Q: The target is an ImmA/IrrE family metallo-endopeptidase from Paenibacillus: MDLPRLHASKLIQRLGSNDPFELCKAKNITVVYEDLGNIYGYFYKANRISSIHINNRLNEFLARFTCGHELGHNELHPKMNLPFLRQSTLFSISRYEREANHFAVHLLIGENMPFSDETIKHFLLRCGIPQEFHCFYT

The starting minibinder is: NKLTKEEQKELVELIAELAAEKLGEKPTSQSIMKQIFLTIGDYNIPFADAEEESDVINEVHEVLMKRYQ

Predicted structure:
Amino acid sequence: MDLPRLHASKLIQRLGSNDPFELCKAKNITVVYEDLGNIYGYFYKANRISSIHINNRLNEFLARFTCGHELGHNELHPKMNLPFLRQSTLFSISRYEREANHFAVHLLIGENMPFSDETIKHFLLRCGIPQEFHCFYT
Amino acid sequence: NKLTKEEQKELVELIAELAAEKLGEKPTSQSIMKQIFLTIGDYNIPFADAEEESDVINEVHEVLMKRYQ
């Protein structure tokens, strides 16, 4: 069972968008851009207020991916407090970070499907996913 | 490579002191959590797994909340 992909698909179907920023609006999650130094972003929840904080140094794609990654944590790992780091601080990448990255890639793919003779690399590039992120597709 | 209880306590105290150097007079719960994350990232603090990292982060947050409240 591919739970991250399934959760991304269900969220898209329920809310009618694969744009993580539009999904945040629909879920009443505030998106905040700020200087976060060496981290890409994090999710913060207190009381009934949720926010996703995105490093203002990130390029447009990485900001979008980070938003999707943090949405993935909200959907899959709501009780974990983990920053999204540029480089993992773990001896190996955690299951939680792999799942959030996998969720983010499938969210960004949305409802697109590869053509019959299309390579996976070409498909992902056509969906706007840079090659560095292709490892998170599976 | 997992932290012992003593090592975890020492790491919690170290992160708390490093984060506190950059906190203002009246930090919020959110700004404390942010500064903990920035400290982990800035110093590339290693953890054996995600559960250990989350536990340490939560313990540091608790220590700092008590310090400023």

A: Every structure and binding effect here is a model's prediction, untested by experiment.

Q: Consider binder leucine 38 to tyrosine, in helix 2, where the leucine packs against target Leu36 and Ile39. Does it raise, lower or preserve binding?

A: It sharply lowers predicted binding, and no reliable pose emerges. This hydrophobic patch may lack room for a larger ring with a polar tip. Leucine stays.

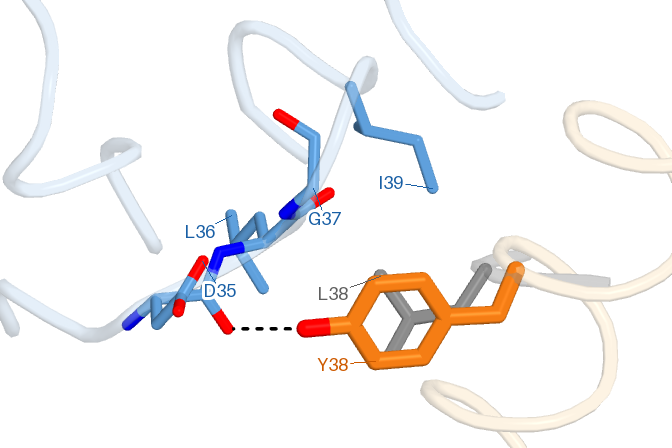
Leucine 38 to tyrosine near target Leu36 and Ile39, with the old side chain gray, the new one orange and target residues blue. Each close-up shows one of several predicted models, with close polar atoms joined by dashes; the discussion ignores those that don't recur across predictions.

Q: In helix 3, binder Ser54 touches target Met80 and hydrogen-bonds to the backbone of Asn81. What does serine 54 to asparagine do to affinity?

A: It raises predicted affinity, making this variant the incumbent. The partners are unchanged, so they don't explain the gain, though the longer amide may reach that backbone more comfortably.

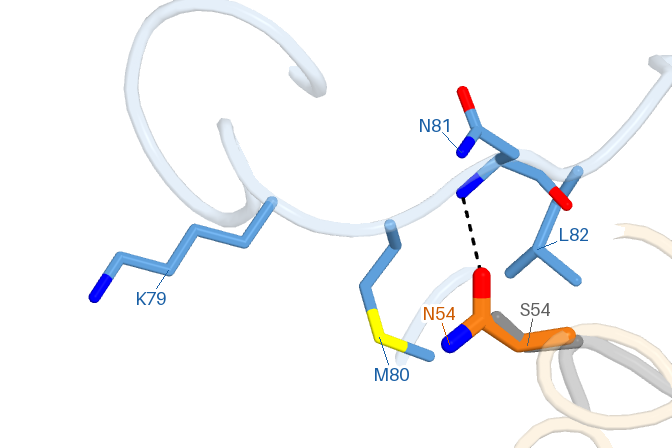
Serine 54 to asparagine, beside target Met80 and Asn81.

Q: Binder loop residues Pro46 and Asp49 graze target Thr89 and Leu90, respectively. If we make proline 46 to isoleucine and aspartate 49 to glutamate, do we lose affinity?

A: No, predicted affinity holds. Neither replacement settles against the target, suggesting those light touches matter little. The incumbent stays.

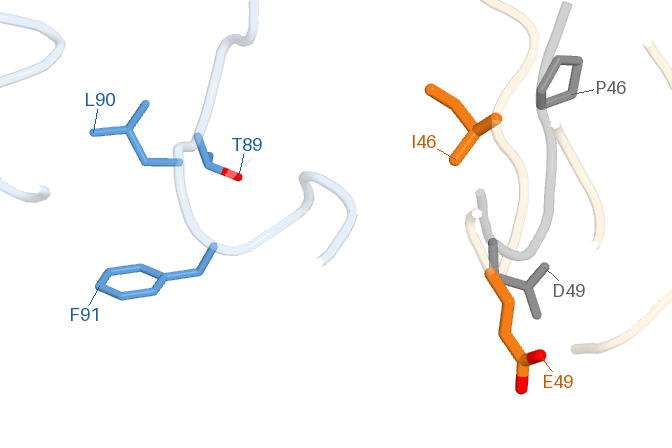
Proline 46 to isoleucine and aspartate 49 to glutamate, with target Thr89, Leu90 and Phe91.

Q: How is the favourability of binding affected by glutamate 6 to glutamine, at a helix 1 position with no lasting target contact?

A: It is essentially unaffected in the model. Glutamine also stays off the interface, so this charge seems unimportant. We keep glutamate.

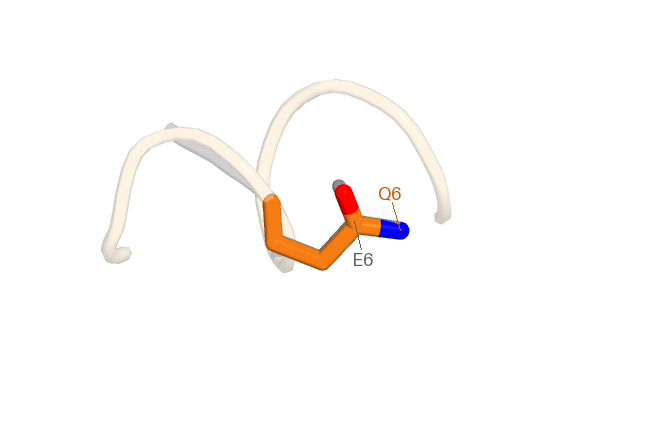
Glutamate 6 to glutamine, with no target residue near enough to show.

Q: Binder Ala50, in helix 3, rests against target Leu82 and Tyr96. Would the alanine 50 to valine variant improve on the incumbent?

A: No, it is a predicted setback. Valine adds contact with target Ser94, but binder Glu51 loses its packing and hydrogen bond with target Tyr96. The extra bulk probably disturbs its neighbour's fit, so alanine stays.

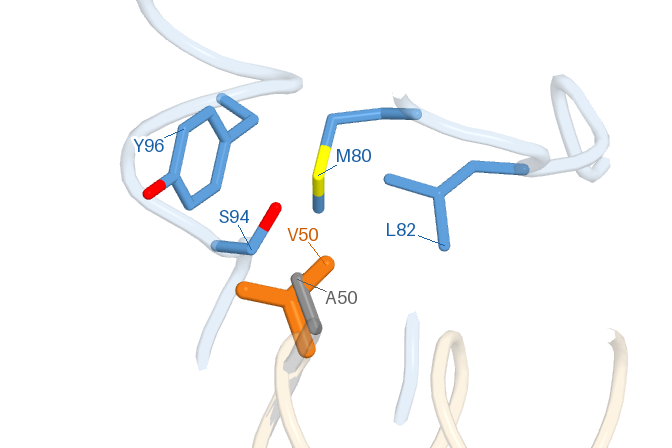
Alanine 50 to valine, among target Leu82, Ser94 and Tyr96.

Q: Binder Asp42, in helix 2, hydrogen-bonds to target Asn38, while Asn54 meets target Met80 and the Asn81 backbone. Is binding better or worse after aspartate 42 to glutamine and asparagine 54 to leucine?

A: Worse, by prediction. Both hydrogen bonds go, and binder Glu51 and Ile57 lose target Tyr96 and Asn81, respectively. Leu54 adds packing on target Leu82, and binder Pro46 on target Phe91, but that apparently cannot compensate. Neither mutation is kept.

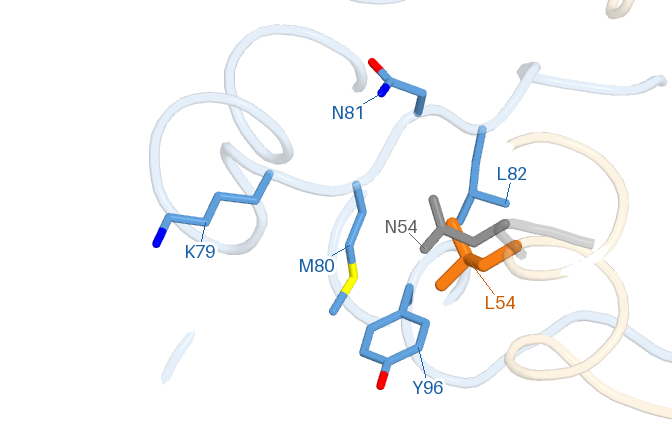
Asparagine 54 to leucine, near target Met80, Asn81 and Leu82.

Q: Consider asparagine 44 to glutamine, where the binder's loop brushes target Thr89. Does binding rise, fall or hold?

A: It holds in the prediction. The longer glutamine hydrogen-bonds to target Gln87, but a bond at the rim may merely replace one with water. The incumbent stays.

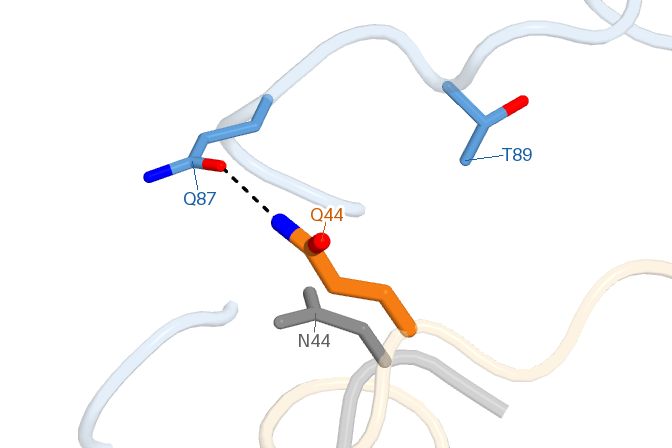
Asparagine 44 to glutamine, with target Gln87 and Thr89.

Q: Binder Gln30, in helix 2, packs on target Tyr44, shares a backbone hydrogen bond with it and also bonds to His53. Binder Asn58, in helix 3, hydrogen-bonds to target Asn81. Tell me what glutamine 30 to glutamate and asparagine 58 to glutamine do to affinity.

A: They lower predicted affinity and are dropped. Glu30 keeps the packing and the bond to target His53 but loses the backbone bond, while Gln58 only skims target Asn81. Either loss could be responsible.

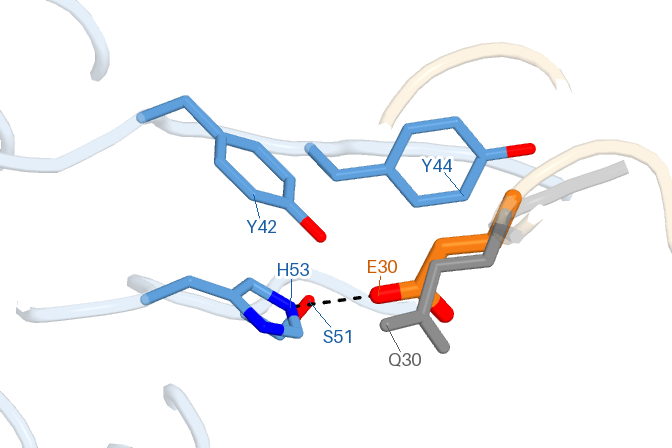
Glutamine 30 to glutamate, beside target Tyr42, Tyr44 and His53.

Q: Binder Phe37, in helix 2, lies against target Tyr42, Asn81, Leu82 and Pro83, and Glu53, in helix 3, against target Leu82. If we make phenylalanine 37 to tyrosine and glutamate 53 to methionine, do we lose affinity?

A: No, we are predicted to gain it, and both join the incumbent. Tyr37 keeps the same partners, and Met53 extends to target Pro83. Methionine plausibly suits this nonpolar surface better than a carboxylate, though neither mutation is tried alone.

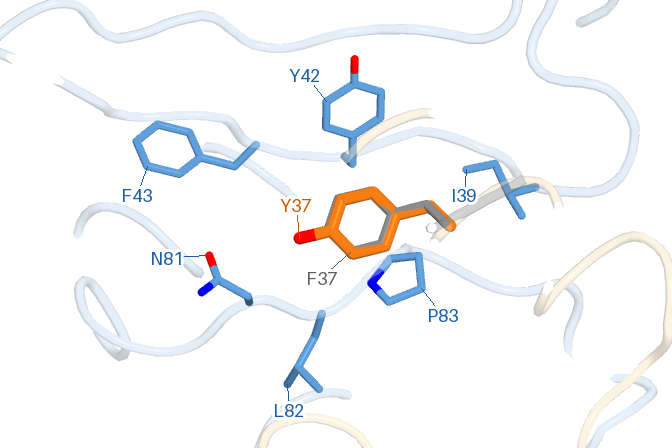
Phenylalanine 37 to tyrosine, among target Tyr42, Asn81, Leu82 and Pro83.

Q: How does the favourability of binding respond to glutamine 30 to histidine, where the glutamine engages target Tyr44 and His53?

A: It goes up in the model, and histidine is carried forward. His30 keeps the backbone bond with target Tyr44, hydrogen-bonds to Tyr42 and packs against both tyrosines and His53. A compact polar ring seems to suit this aromatic cluster, even though binder Lys34 loses its packing on target Glu34 and Leu36.

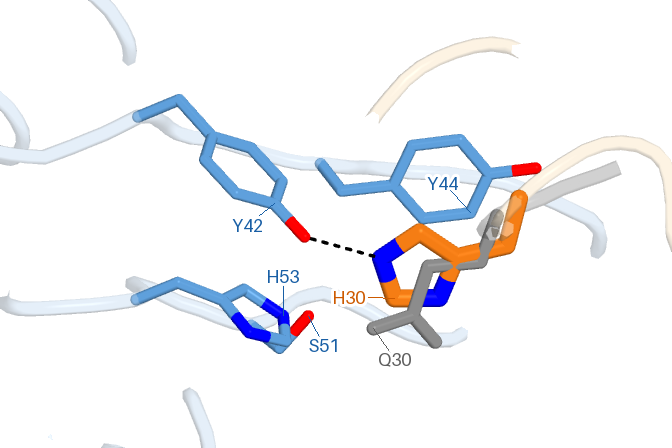
Glutamine 30 to histidine, among target Tyr42, Tyr44 and His53.

Q: Along helix 3, binder Glu51 contacts target Tyr96, Asn54 contacts Met80 and Asn81, and Ile57 contacts Asn81. Would glutamate 51 to lysine, asparagine 54 to aspartate and isoleucine 57 to alanine improve the incumbent?

A: No, they are a large predicted setback and are discarded. Lys51 leaves target Tyr96, Ala57 touches nothing steadily, and Asp54 and binder Asn58 lose their bonds to target Asn81. Binder Tyr37 gains a bond to that residue's backbone but loses target Leu82. The damage is too widespread to pin on one mutation.

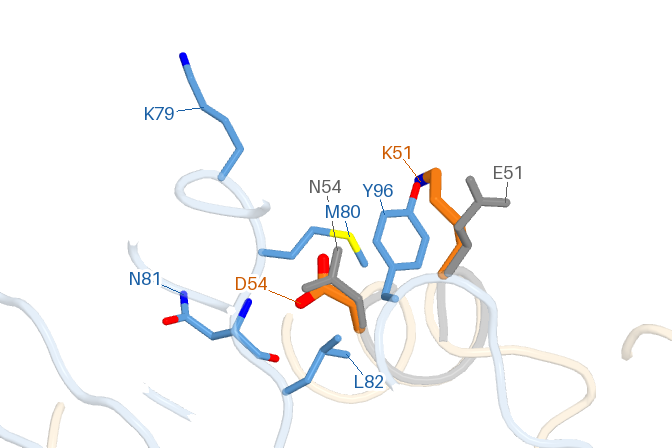
Asparagine 54 to aspartate and glutamate 51 to lysine, with target Met80, Asn81 and Tyr96.

Q: Binder His30 sits among target Tyr42, Tyr44 and His53, Asp42 bonds to target Asn38, and loop residue Ala48 has no steady partner. Is binding better or worse after histidine 30 to tyrosine, aspartate 42 to serine and alanine 48 to serine?

A: Much worse, the model says, so none is kept. Tyr30 gains a bond to target His53 but loses the backbone bond with Tyr44. Ser42 hardly reaches target Asn38, and Ser48 stays uninvolved. Binder Met33 and Tyr37 lose target Asn81, and Tyr37 also Leu82, perhaps because the larger ring shifts helix 2.

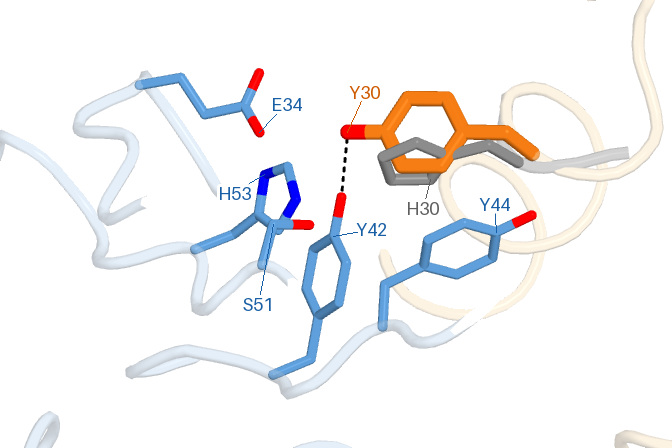
Histidine 30 to tyrosine, near target Tyr42, Tyr44 and His53.

Q: Consider isoleucine 40 to leucine, alanine 50 to glutamine and glutamate 51 to arginine. Ile40, in helix 2, packs on target Leu85, Ala50 on Leu82 and Tyr96, and Glu51 on Tyr96. Is binding raised, lowered or preserved?

A: Lowered, in the prediction, so the incumbent stays. Gln50 gains hydrogen bonds to target Ser94 and Glu97, but Leu40 and Arg51 only graze the target, and binder Met53 loses target Pro83. The new bonds apparently do not repay the lost packing.

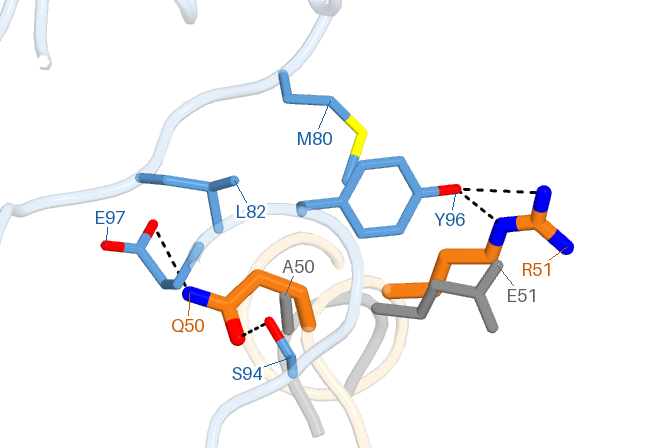
Alanine 50 to glutamine and glutamate 51 to arginine, with target Ser94, Tyr96 and Glu97.

Q: Binder His30 occupies the target's aromatic cluster, Lys34 touches target Tyr42 and forms a salt bridge with Glu34, and Ile57 packs on target Asn81. What do histidine 30 to methionine, lysine 34 to tyrosine and isoleucine 57 to threonine do to affinity?

A: Predicted affinity drops steeply, with no dependable pose, and all are rejected. Methionine lacks histidine's polar ring and tyrosine cannot form the salt bridge, but the individual effects are unknown.

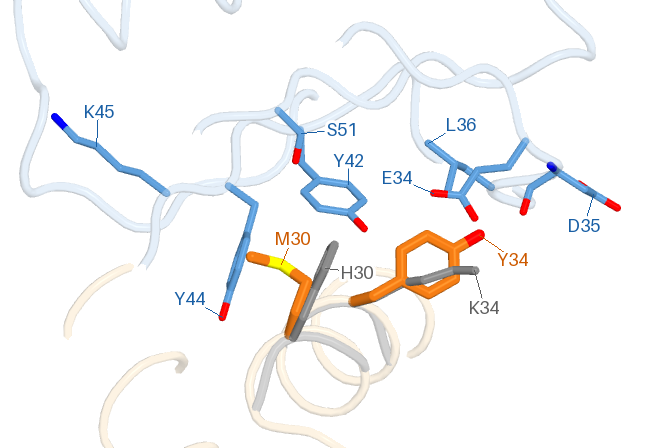
Histidine 30 to methionine and lysine 34 to tyrosine, overlaid on the earlier design's pose near target Glu34, Tyr42 and Tyr44.

Q: Binder Gly41, in helix 2, lightly touches target Asn38, Ile39 and Leu85, while Met53 covers target Leu82, Pro83 and Leu85. If we make glycine 41 to histidine and methionine 53 to glutamine, do we lose affinity?

A: Yes, predicted affinity falls heavily, and the model cannot place the binder with confidence. Histidine may crowd a tight spot, or glutamine may be too polar for its neighbours. Both are dropped.

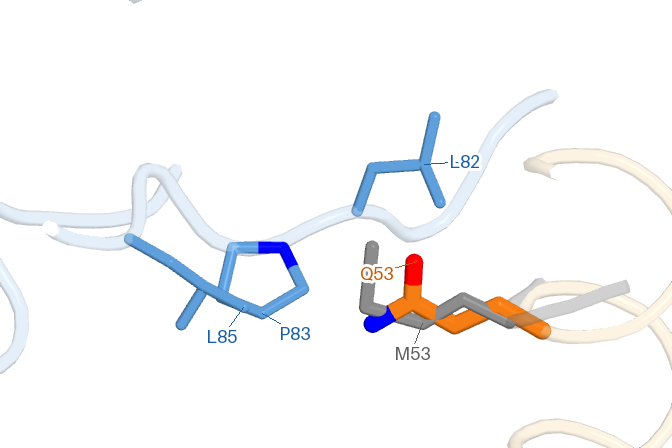
Methionine 53 to glutamine, beside target Leu82, Pro83 and Leu85.

Q: Binder Tyr37 spans target Tyr42 and Asn81 through Pro83, Asp49 brushes target Ser94, and Asn54 meets target Met80 and the Asn81 backbone. How do tyrosine 37 to valine, aspartate 49 to asparagine and asparagine 54 to glutamate affect the favourability of binding?

A: It goes far down in the model, leaving no trustworthy pose. Valine probably cannot fill the ring's space, and glutamate lacks the amide's hydrogen-bond donor, though neither explanation is isolated. The incumbent stays.

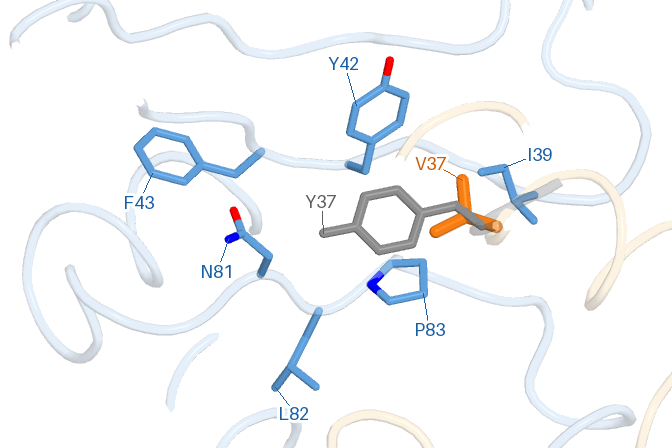
Tyrosine 37 to valine, with target Tyr42, Asn81, Leu82 and Pro83.

Q: Binder Asp42 bonds to target Asn38, and Glu51 packs on target Tyr96. Would aspartate 42 to leucine with glutamate 51 to glycine be an improvement?

A: No, a predicted setback, and neither is adopted. Leu42 cannot make the bond, and Gly51 loses contact altogether. Glycine may also loosen helix 3.

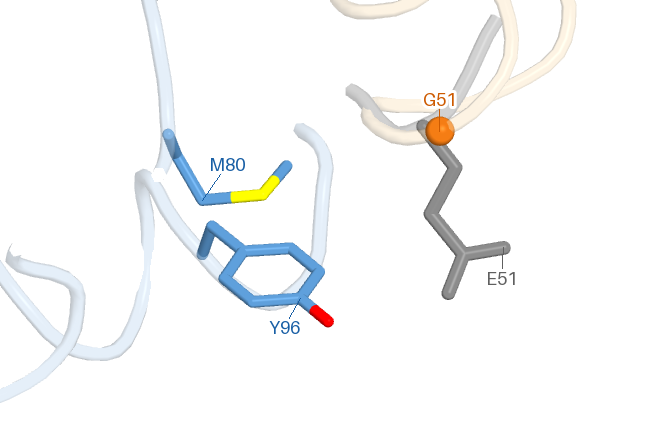
Glutamate 51 to glycine, near target Met80 and Tyr96.

Q: Binder Glu21 in helix 1, Gly24 in a loop and Arg67 in helix 3 have no steady target contacts. Is binding better or worse after glutamate 21 to lysine, glycine 24 to serine and arginine 67 to tyrosine?

A: Better, by prediction, and all join the incumbent. The new residues also stay off the target, so contacts do not explain the gain.

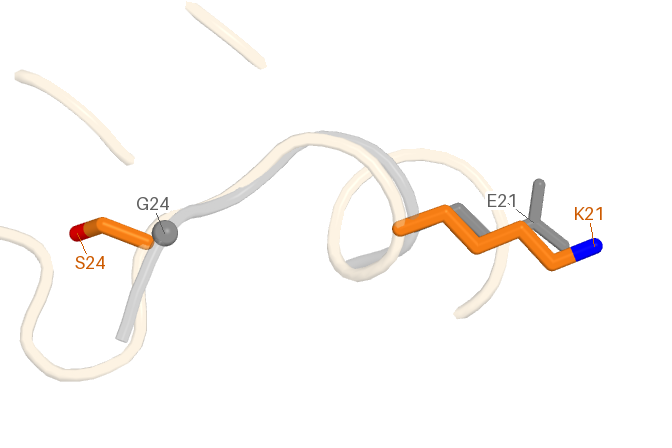
Glutamate 21 to lysine and glycine 24 to serine, with no target residue in range.

Q: Consider asparagine 44 to glutamine on this incumbent, where the asparagine still brushes target Thr89. Does binding rise, fall or hold?

A: It falls sharply in the prediction, with no credible pose, so asparagine stays. The same mutation is neutral in the earlier design, and the contacts don't say why. The difference may reflect the intervening mutations or uncertainty in the model.

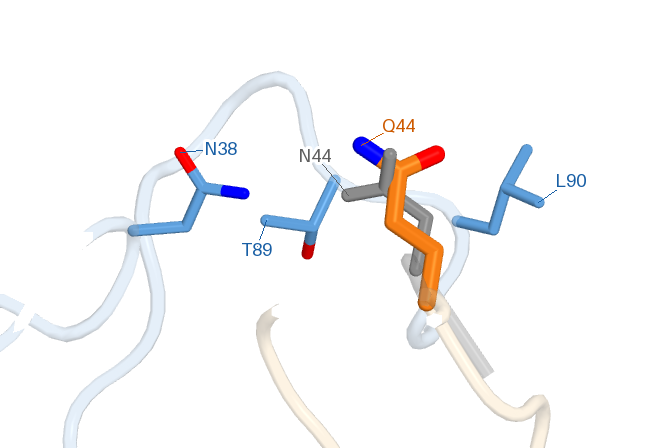
Asparagine 44 to glutamine, with target Asn38, Thr89 and Leu90.

Q: Which design is best overall?

A: The one carrying Lys21, Ser24, His30, Tyr37, Met53, Asn54 and Tyr67. It has a confidently modelled interface and is predicted to bind far better than the start: NKLTKEEQKELVELIAELAAKKLSEKPTSHSIMKQIYLTIGDYNIPFADAEEMNDVINEVHEVLMKYYQ

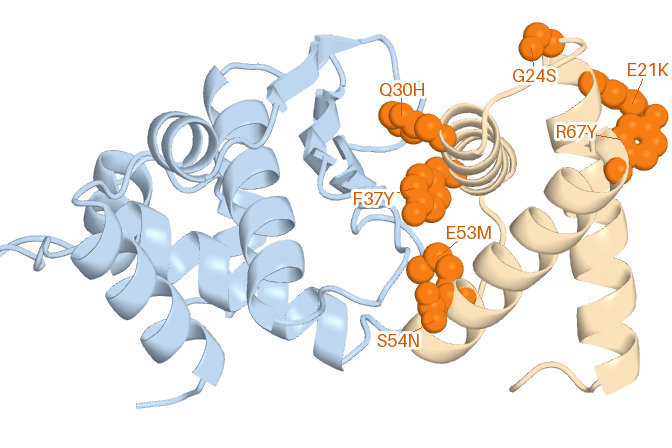
The final complex, with the target pale blue, the binder pale orange and side chains that differ from the start as orange spheres.

Q: What does this target want from a binder?

A: On helix 2, the predictions favour histidine at 30 for target Tyr42, Tyr44 and His53, and an aromatic ring at 37 between target Tyr42 and Pro83. They retain Met33 against target Tyr44 and Asn81, Lys34 opposite target Glu34, Leu38 and Ile40 on the hydrophobic patches, and Asp42 bonding to target Asn38.

On helix 3, they favour a small residue at 50, glutamate at 51 for target Tyr96, and methionine at 53 over target Leu82, Pro83 and Leu85. Asn54, Ile57 and Asn58 gather around target Asn81.

They argue against extra bulk at 38 and 50, and against trading established contacts for new ones at the edge. More tentatively, since those mutations come in groups, they disfavour enlarging Gly41, shrinking the ring at 37, or putting a charged or hydrophobic side chain at 54.